Designing an antibody against a tetratricopeptide repeat protein

The target is a tetratricopeptide repeat protein from Streptomycetaceae, possibly a single domain of it.

Target: MLQPLLDDHGDDLNVRRLAARAYFTSAQLGRARQALEQLVTDLPDDSYLRLMLGRTLQRLSLHEQAAPHLKVAAAMTPEFA

The binder is an antibody Fv, numbered sequentially along each chain.

Starting design: VH: EVQLVQSGAEVKKPGASVKVSCKASGYTFTSYQIHWVRQAPGQGLEWMGRINPNDGGTNYAQKFQGRVTMTRDTSISTAYMELSRLRSDDTAVYYCARIYFDYWGQGTLVTVSS VL: QSVLTQPPSVSEAPRQRVTISCSGSSSNIGYFLVHWYQQLPGKAPKLLIYYNNKRAAGVSDRFSGSKSGTSASLAISGLQSEDEADYYCAAFDVSLNIWVFGGGTKLTVL

A model of the two together, with the target as the first chain:
Amino acid sequence: MLQPLLDDHGDDLNVRRLAARAYFTSAQLGRARQALEQLVTDLPDDSYLRLMLGRTLQRLSLHEQAAPHLKVAAAMTPEFA
Amino acid sequence: EVQLVQSGAEVKKPGASVKVSCKASGYTFTSYQIHWVRQAPGQGLEWMGRINPNDGGTNYAQKFQGRVTMTRDTSISTAYMELSRLRSDDTAVYYCARIYFDYWGQGTLVTVSS
Amino acid sequence: QSVLTQPPSVSEAPRQRVTISCSGSSSNIGYFLVHWYQQLPGKAPKLLIYYNNKRAAGVSDRFSGSKSGTSASLAISGLQSEDEADYYCAAFDVSLNIWVFGGGTKLTVL
Repeated sequence: MLQPLLDDHGDDLNVRRLAARAYFTSAQLGRARQALEQLVTDLPDDSYLRLMLGRTLQRLSLHEQAAPHLKVAAAMTPEFA
Repeated sequence: EVQLVQSGAEVKKPGASVKVSCKASGYTFTSYQIHWVRQAPGQGLEWMGRINPNDGGTNYAQKFQGRVTMTRDTSISTAYMELSRLRSDDTAVYYCARIYFDYWGQGTLVTVSS
Repeated sequence: QSVLTQPPSVSEAPRQRVTISCSGSSSNIGYFLVHWYQQLPGKAPKLLIYYNNKRAAGVSDRFSGSKSGTSASLAISGLQSEDEADYYCAAFDVSLNIWVFGGGTKLTVL
């Protein structure tokens, strides 16, 4: 279901945000990580994307890599702390 | 085919303002941020800021804060960059570029001379 | 002095290989994916490599990118005269809250 949308609109930011959330909530953490690394690079001032990347890395047990993203997300949006 | 077509070259005096346009085609305009980058003669690339065409939200480099305004008109898929209180060191080619700078406009030379 | 440091120029003979370095810090290349651009004389920049190592559409496999720690590298193999251009790396810097470009590297094919 998600794959046909990505095939048609794979570089659309709205579609990419939706895909990243779907991968995260369905525990496709490798796909979530890849999508979020790209989205955070493209939208580095979006604290929610950075939070999601940090959370994804935590769920992958990559805690050293997760910490900087979570710290920056909380600095941008204190409610994420 | 993605295209970003910019307005033509401009000659301005110090203290004036310039507004450069960037018309997008070949993609969904509101789904991609537009960046503005300038290049002074013989110099490298300098990022000025970006706009999210969906909601009009902007982020400017500190150097240009207070002098630059980025806007868009979604009905004609066009982004704008306005730089005020021009000085001679603002002479440069001004580019618009999409998201991670995958497509660039052709550039707009702005010359500031007295 | 640029936030991302590139050599000002490199040169090499045809058919040889050249590497262009891009040195940054933990606040930019350490956090974010790196892009590379080619600028031919009088032209707008053109995307070559994005997300560290992905080639843009239509870019020859003679071009490759890599990242290690806080540094990135662009490699060009099988050098041709049409590769003579300026090359820029780019990354976002979280400390400055801006996109930064390297100072550019002029490639000469001897």

The target site combines helical residues, including Arg16, Glu37, Gln38, Thr41, Asp42 and Arg50, with loop residues such as Leu43, Pro44 and Asp45. All structures and outcomes here come from prediction and may not match real binding. Each step edits the baseline, the best design so far.

1. Problem: Heavy-chain Tyr100, in CDR-H3, grazes target Asp42. Would changing tyrosine 100 to arginine likely compromise the binder's hold? Solution: Unlikely; the predicted hold tightens, and the edit joins the baseline. Arginine forms a salt bridge with Asp42, which apparently outweighs the like charge of nearby target Arg16.

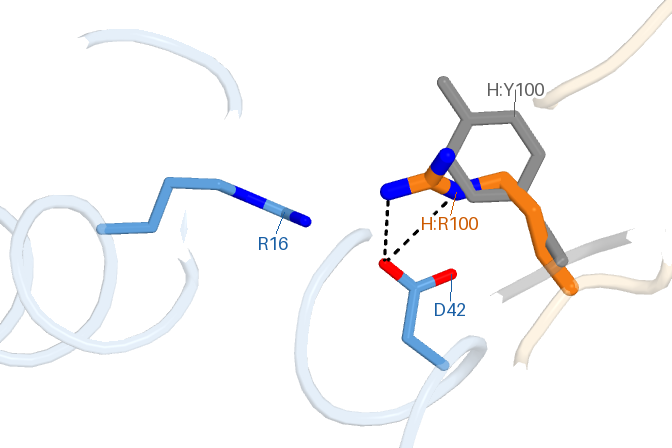
Heavy-chain tyrosine 100 to arginine near target Arg16 and Asp42, with the old side chain gray, the new one orange and target residues blue. These views use one predicted model apiece and draw its polar contacts as dashes; some don't hold up in repeat predictions, and the text doesn't count them.

2. Problem: Light-chain Leu33, in CDR-L1, packs against target Glu37, Gln38 and Thr41, its backbone hydrogen bonding to Thr41. In which direction does leucine 33 to methionine push predicted binding? Solution: Downward. Methionine keeps only the Thr41 packing, and light-chain Tyr51 loses its hydrogen bond to target Arg16. Leucine's branched shape probably fits this helix better.

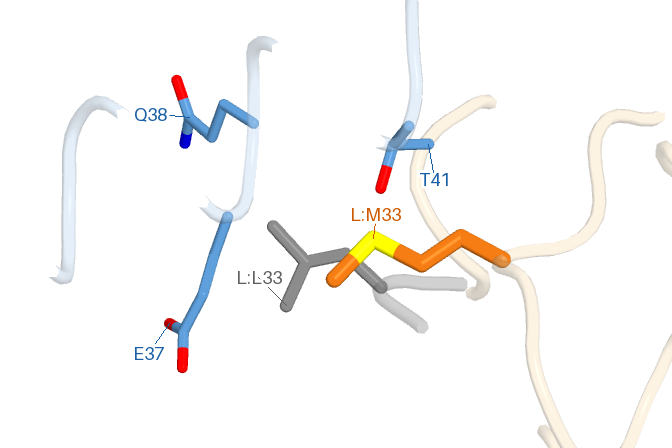
Light-chain leucine 33 to methionine, with target Glu37, Gln38 and Thr41.

3. Problem: Heavy-chain Arg50, in CDR-H2, forms a salt bridge with target Asp45. How does arginine 50 to glutamate affect the bound state? Solution: Its computed stability is about the same, so the baseline stays. Glutamate puts a like charge beside Asp45, and the contacts do not explain why this is tolerated.

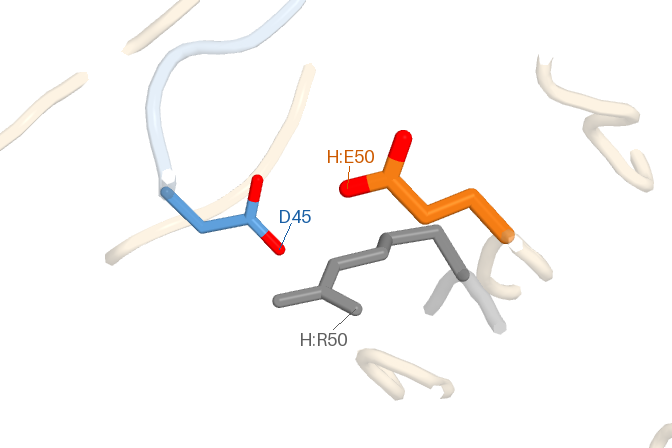
Heavy-chain arginine 50 to glutamate, with target Asp45.

4. Problem: Light-chain Phe32, in CDR-L1, rests against target Val40, Pro44 and Arg50. Would phenylalanine 32 to glutamate likely weaken the hold? Solution: Unlikely; the predicted hold barely changes, and phenylalanine stays. Glutamate forms a salt bridge with target Arg50, perhaps offsetting the lost ring packing and the contacts that neighbouring Leu33 gives up.

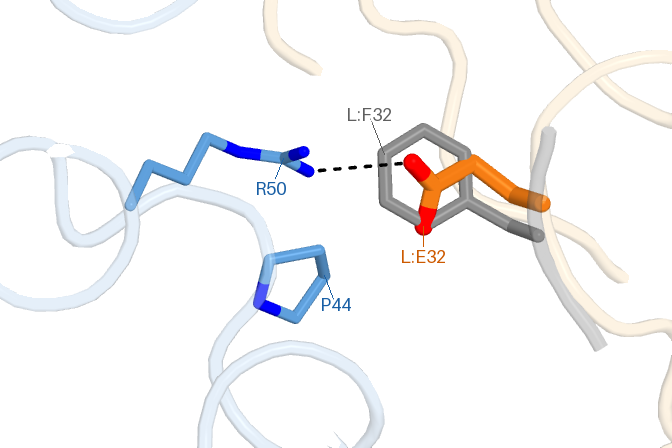
Light-chain phenylalanine 32 to glutamate near target Pro44 and Arg50, with the old binder overlaid on the new pose.

5. Problem: Light-chain Phe32 still touches target Val40, Pro44 and Arg50. Which way does phenylalanine 32 to aspartate push predicted binding? Solution: Downward. Aspartate also pairs with target Arg50, but light-chain Tyr31 leaves target Pro68, and light-chain Leu33 leaves target Glu37 and Gln38. Being shorter than glutamate, it may reach its partner at greater cost to the loop's fit.

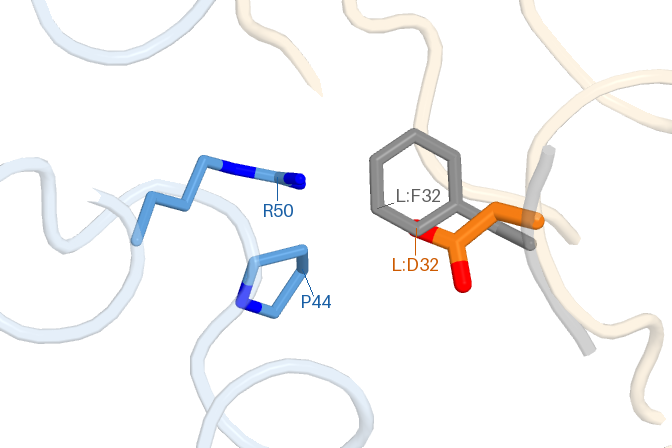
Light-chain phenylalanine 32 to aspartate near target Pro44 and Arg50, with the old binder overlaid on the new pose.

6. Problem: Light-chain Phe92, in CDR-L3, packs against target Pro44. What does phenylalanine 92 to tyrosine do to the bound state? Solution: It is predicted to be stabilised, and Tyr92 enters the baseline. The ring stays on Pro44, while light-chain Val94 gains packing on target Val72 and heavy-chain Asn59 hydrogen bonds to target Asp45. The hydroxyl shows no bond of its own to the target, so the benefit may be indirect.

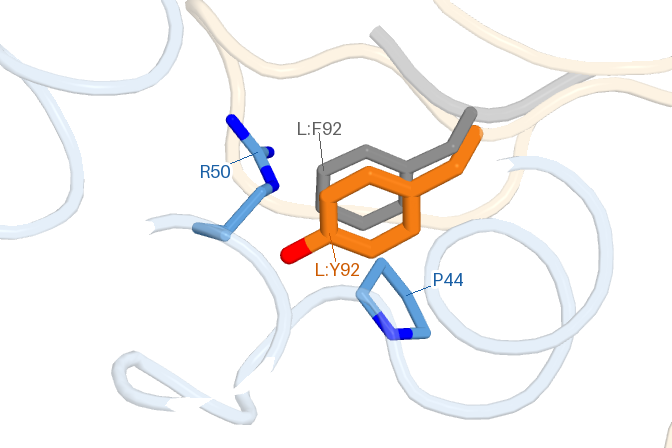
Light-chain phenylalanine 92 to tyrosine, with target Pro44 and Arg50.

7. Problem: Light-chain Tyr51, in CDR-L2, hydrogen bonds to target Arg16 and Asp42 and packs against Gln38 and Asp42. Would tyrosine 51 to glycine likely compromise the hold? Solution: Yes, severely, according to the prediction. Glycine makes no lasting contact, the binder shifts, and light-chain Phe32 leaves target Val40 and Arg50. New contacts from light-chain Tyr31 do not compensate, suggesting that Tyr51 anchors the pose through its ring and hydroxyl.

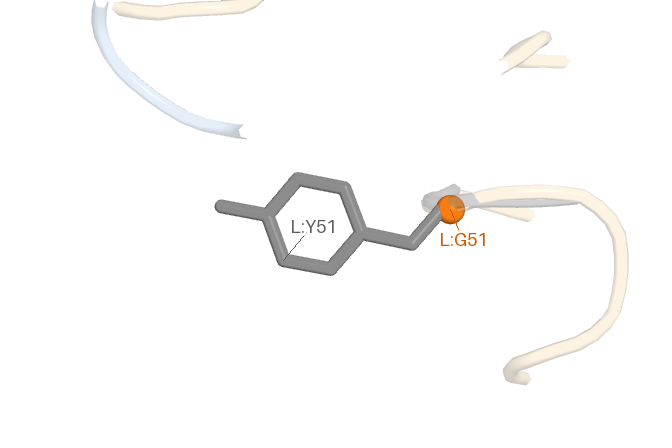
Light-chain tyrosine 51 to glycine, with the old binder overlaid on the new pose.

8. Problem: Light-chain Phe32 lies against target Val40, Pro44 and Arg50. In which direction does phenylalanine 32 to alanine move predicted binding? Solution: Downward. Alanine merely brushes target Thr41, and light-chain Tyr31 comes off target Pro68. A methyl group is probably too small to replace the ring, despite added heavy-chain contacts with target Asp11 and Asp12.

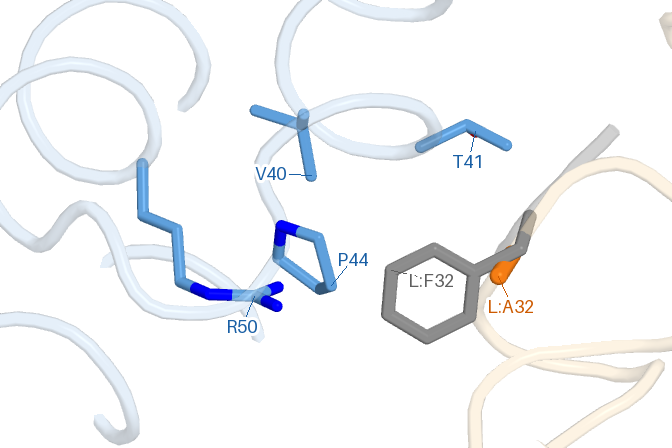
Light-chain phenylalanine 32 to alanine, with target Val40, Thr41, Pro44 and Arg50.

9. Problem: Light-chain His35, in CDR-L1, only skims target Thr41. How does histidine 35 to phenylalanine affect the bound state? Solution: It is strongly destabilised in the model. Phenylalanine packs against Thr41 and heavy-chain Arg100 adds packing on target Asp42, so the contacts do not account for the drop. Histidine's smaller, polar ring may matter for supporting the binder's own loops.

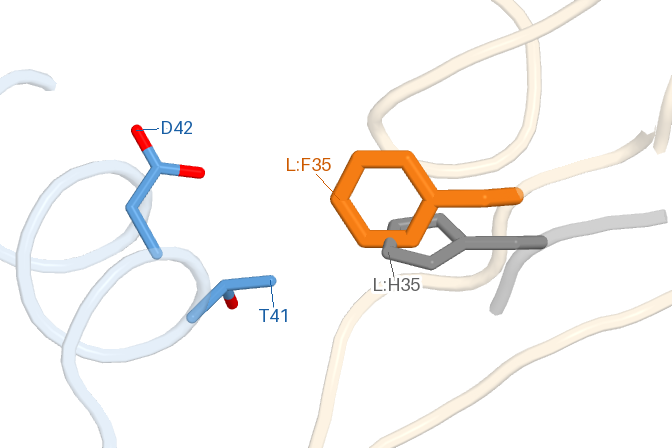
Light-chain histidine 35 to phenylalanine, with target Thr41 and Asp42.

10. Problem: Light-chain Phe32 contacts target Val40, Pro44 and Arg50, and the baseline now has light-chain Tyr92. Would phenylalanine 32 to aspartate likely loosen the hold in this setting? Solution: Yes, a looser hold is predicted. Aspartate finds no steady partner, light-chain Leu33 loses its backbone bond to target Thr41, and light-chain Val94 leaves target Val72. With or without a salt bridge, aspartate seems a poor replacement for the ring.

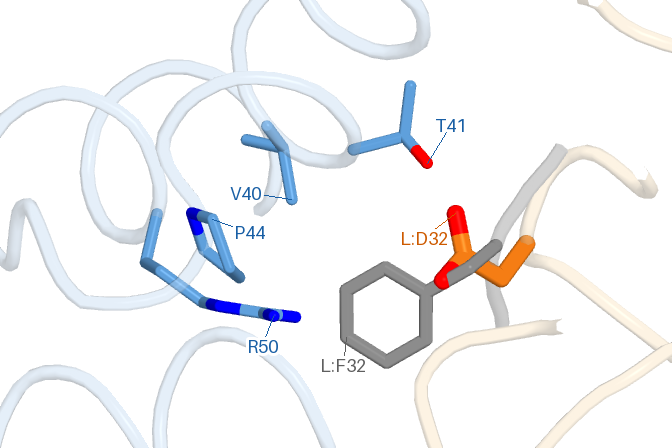
Light-chain phenylalanine 32 to aspartate, with target Val40, Thr41, Pro44 and Arg50.

11. Problem: Heavy-chain Ile99, in CDR-H3, packs against target Leu13 and Asp42. Which way does isoleucine 99 to leucine push predicted binding? Solution: Neither way, and isoleucine stays. Leucine touches the same residues, suggesting that the position of the branch matters little here.

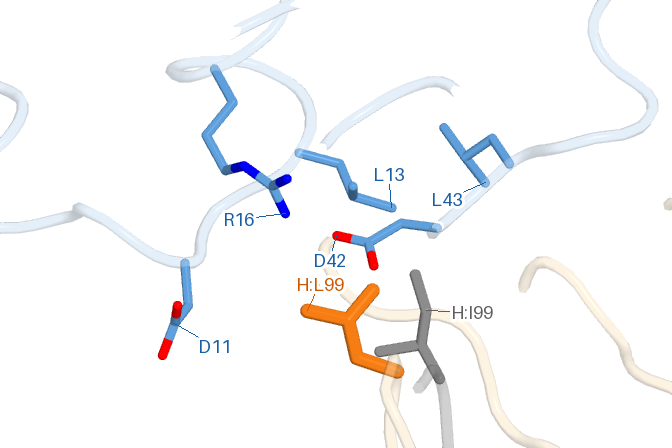
Heavy-chain isoleucine 99 to leucine, with target residues including Leu13, Asp42 and Leu43.

12. Problem: Heavy-chain Ile99 still sits against target Leu13 and Asp42. What is the impact of isoleucine 99 to methionine on the bound state? Solution: Its modelled stability is essentially unaltered, as is the baseline. Methionine keeps the same contacts, though light-chain Val94 slips off target Val72. This spot seems to accept hydrophobic side chains of similar size, branched or not.

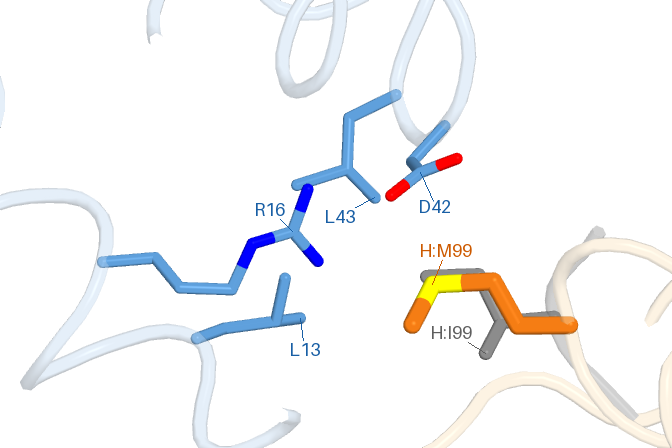
Heavy-chain isoleucine 99 to methionine, with target Leu13, Arg16, Asp42 and Leu43.

13. Problem: Light-chain Leu33 packs along target Glu37, Gln38 and Thr41, with a backbone bond to Thr41. Would leucine 33 to valine likely compromise the hold? Solution: Yes, the predicted hold weakens. Valine retains only the Thr41 packing, and light-chain Tyr51 stops packing on target Asp42. With both shorter valine and unbranched methionine faring worse, this position appears to need leucine's reach and shape together.

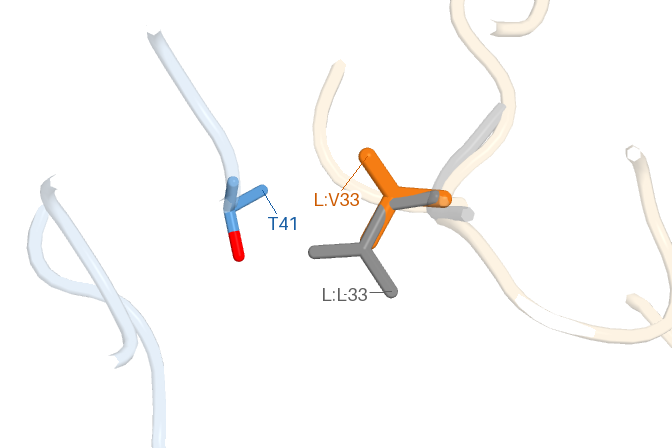
Light-chain leucine 33 to valine near target Thr41, with the old binder overlaid on the new pose.

14. Problem: Heavy-chain Arg100 forms a salt bridge with target Asp42 while lying near target Arg16. In which direction does arginine 100 to phenylalanine push predicted binding? Solution: Downward. The ring packs on Asp42, but the salt bridge disappears, as does heavy-chain Asn59's bond to target Asp45. Arginine outperforms both phenylalanine and tyrosine, so positive charge is probably what counts.

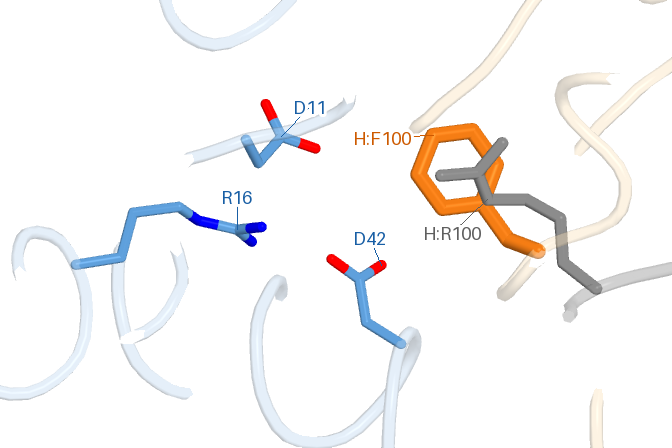
Heavy-chain arginine 100 to phenylalanine, with target Asp11, Arg16 and Asp42.

15. Problem: Light-chain Val94, in CDR-L3, packs against target Val72. How does valine 94 to threonine affect the bound state? Solution: It is stabilised in the prediction, and the edit is kept. Threonine is close to valine in shape but carries a hydroxyl, and it hydrogen bonds to target Arg50. That bond is apparently worth more than the Val72 contact it replaces.

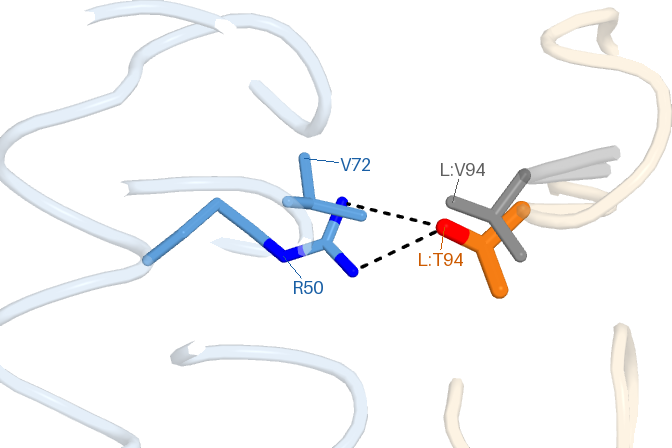
Light-chain valine 94 to threonine, with target Arg50 and Val72.

The best design overall combines heavy-chain tyrosine 100 to arginine with light-chain phenylalanine 92 to tyrosine and valine 94 to threonine. It is predicted to bind far better than the starting design, with a confidently modelled interface.

Final design: VH: EVQLVQSGAEVKKPGASVKVSCKASGYTFTSYQIHWVRQAPGQGLEWMGRINPNDGGTNYAQKFQGRVTMTRDTSISTAYMELSRLRSDDTAVYYCARIRFDYWGQGTLVTVSS VL: QSVLTQPPSVSEAPRQRVTISCSGSSSNIGYFLVHWYQQLPGKAPKLLIYYNNKRAAGVSDRFSGSKSGTSASLAISGLQSEDEADYYCAAYDTSLNIWVFGGGTKLTVL

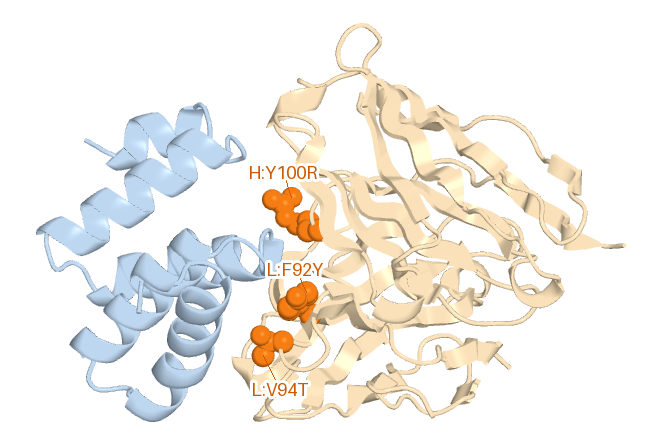
The final complex, with the target pale blue, the binder pale orange and side chains that differ from the start as orange spheres.

What does this target want from a binder? The predictions favor surrounding target Asp42 with a positive charge at heavy-chain 100, a tyrosine at light-chain 51 that also reaches target Arg16, and a medium-sized hydrophobic residue at heavy-chain 99. On the light chain, they favor leucine at 33 along the helix bearing target Thr41, tyrosine at 92 against target Pro44, and threonine at 94 to bond with target Arg50. Light-chain 32 suits phenylalanine, with glutamate about as good, while the heavy-chain Arg50 salt bridge appears dispensable.

The predictions argue most strongly against replacing light-chain Tyr51 with glycine or His35 with phenylalanine. They also disfavor alanine or aspartate at light-chain 32, methionine or valine at light-chain 33, and the aromatic residues tried at heavy-chain 100.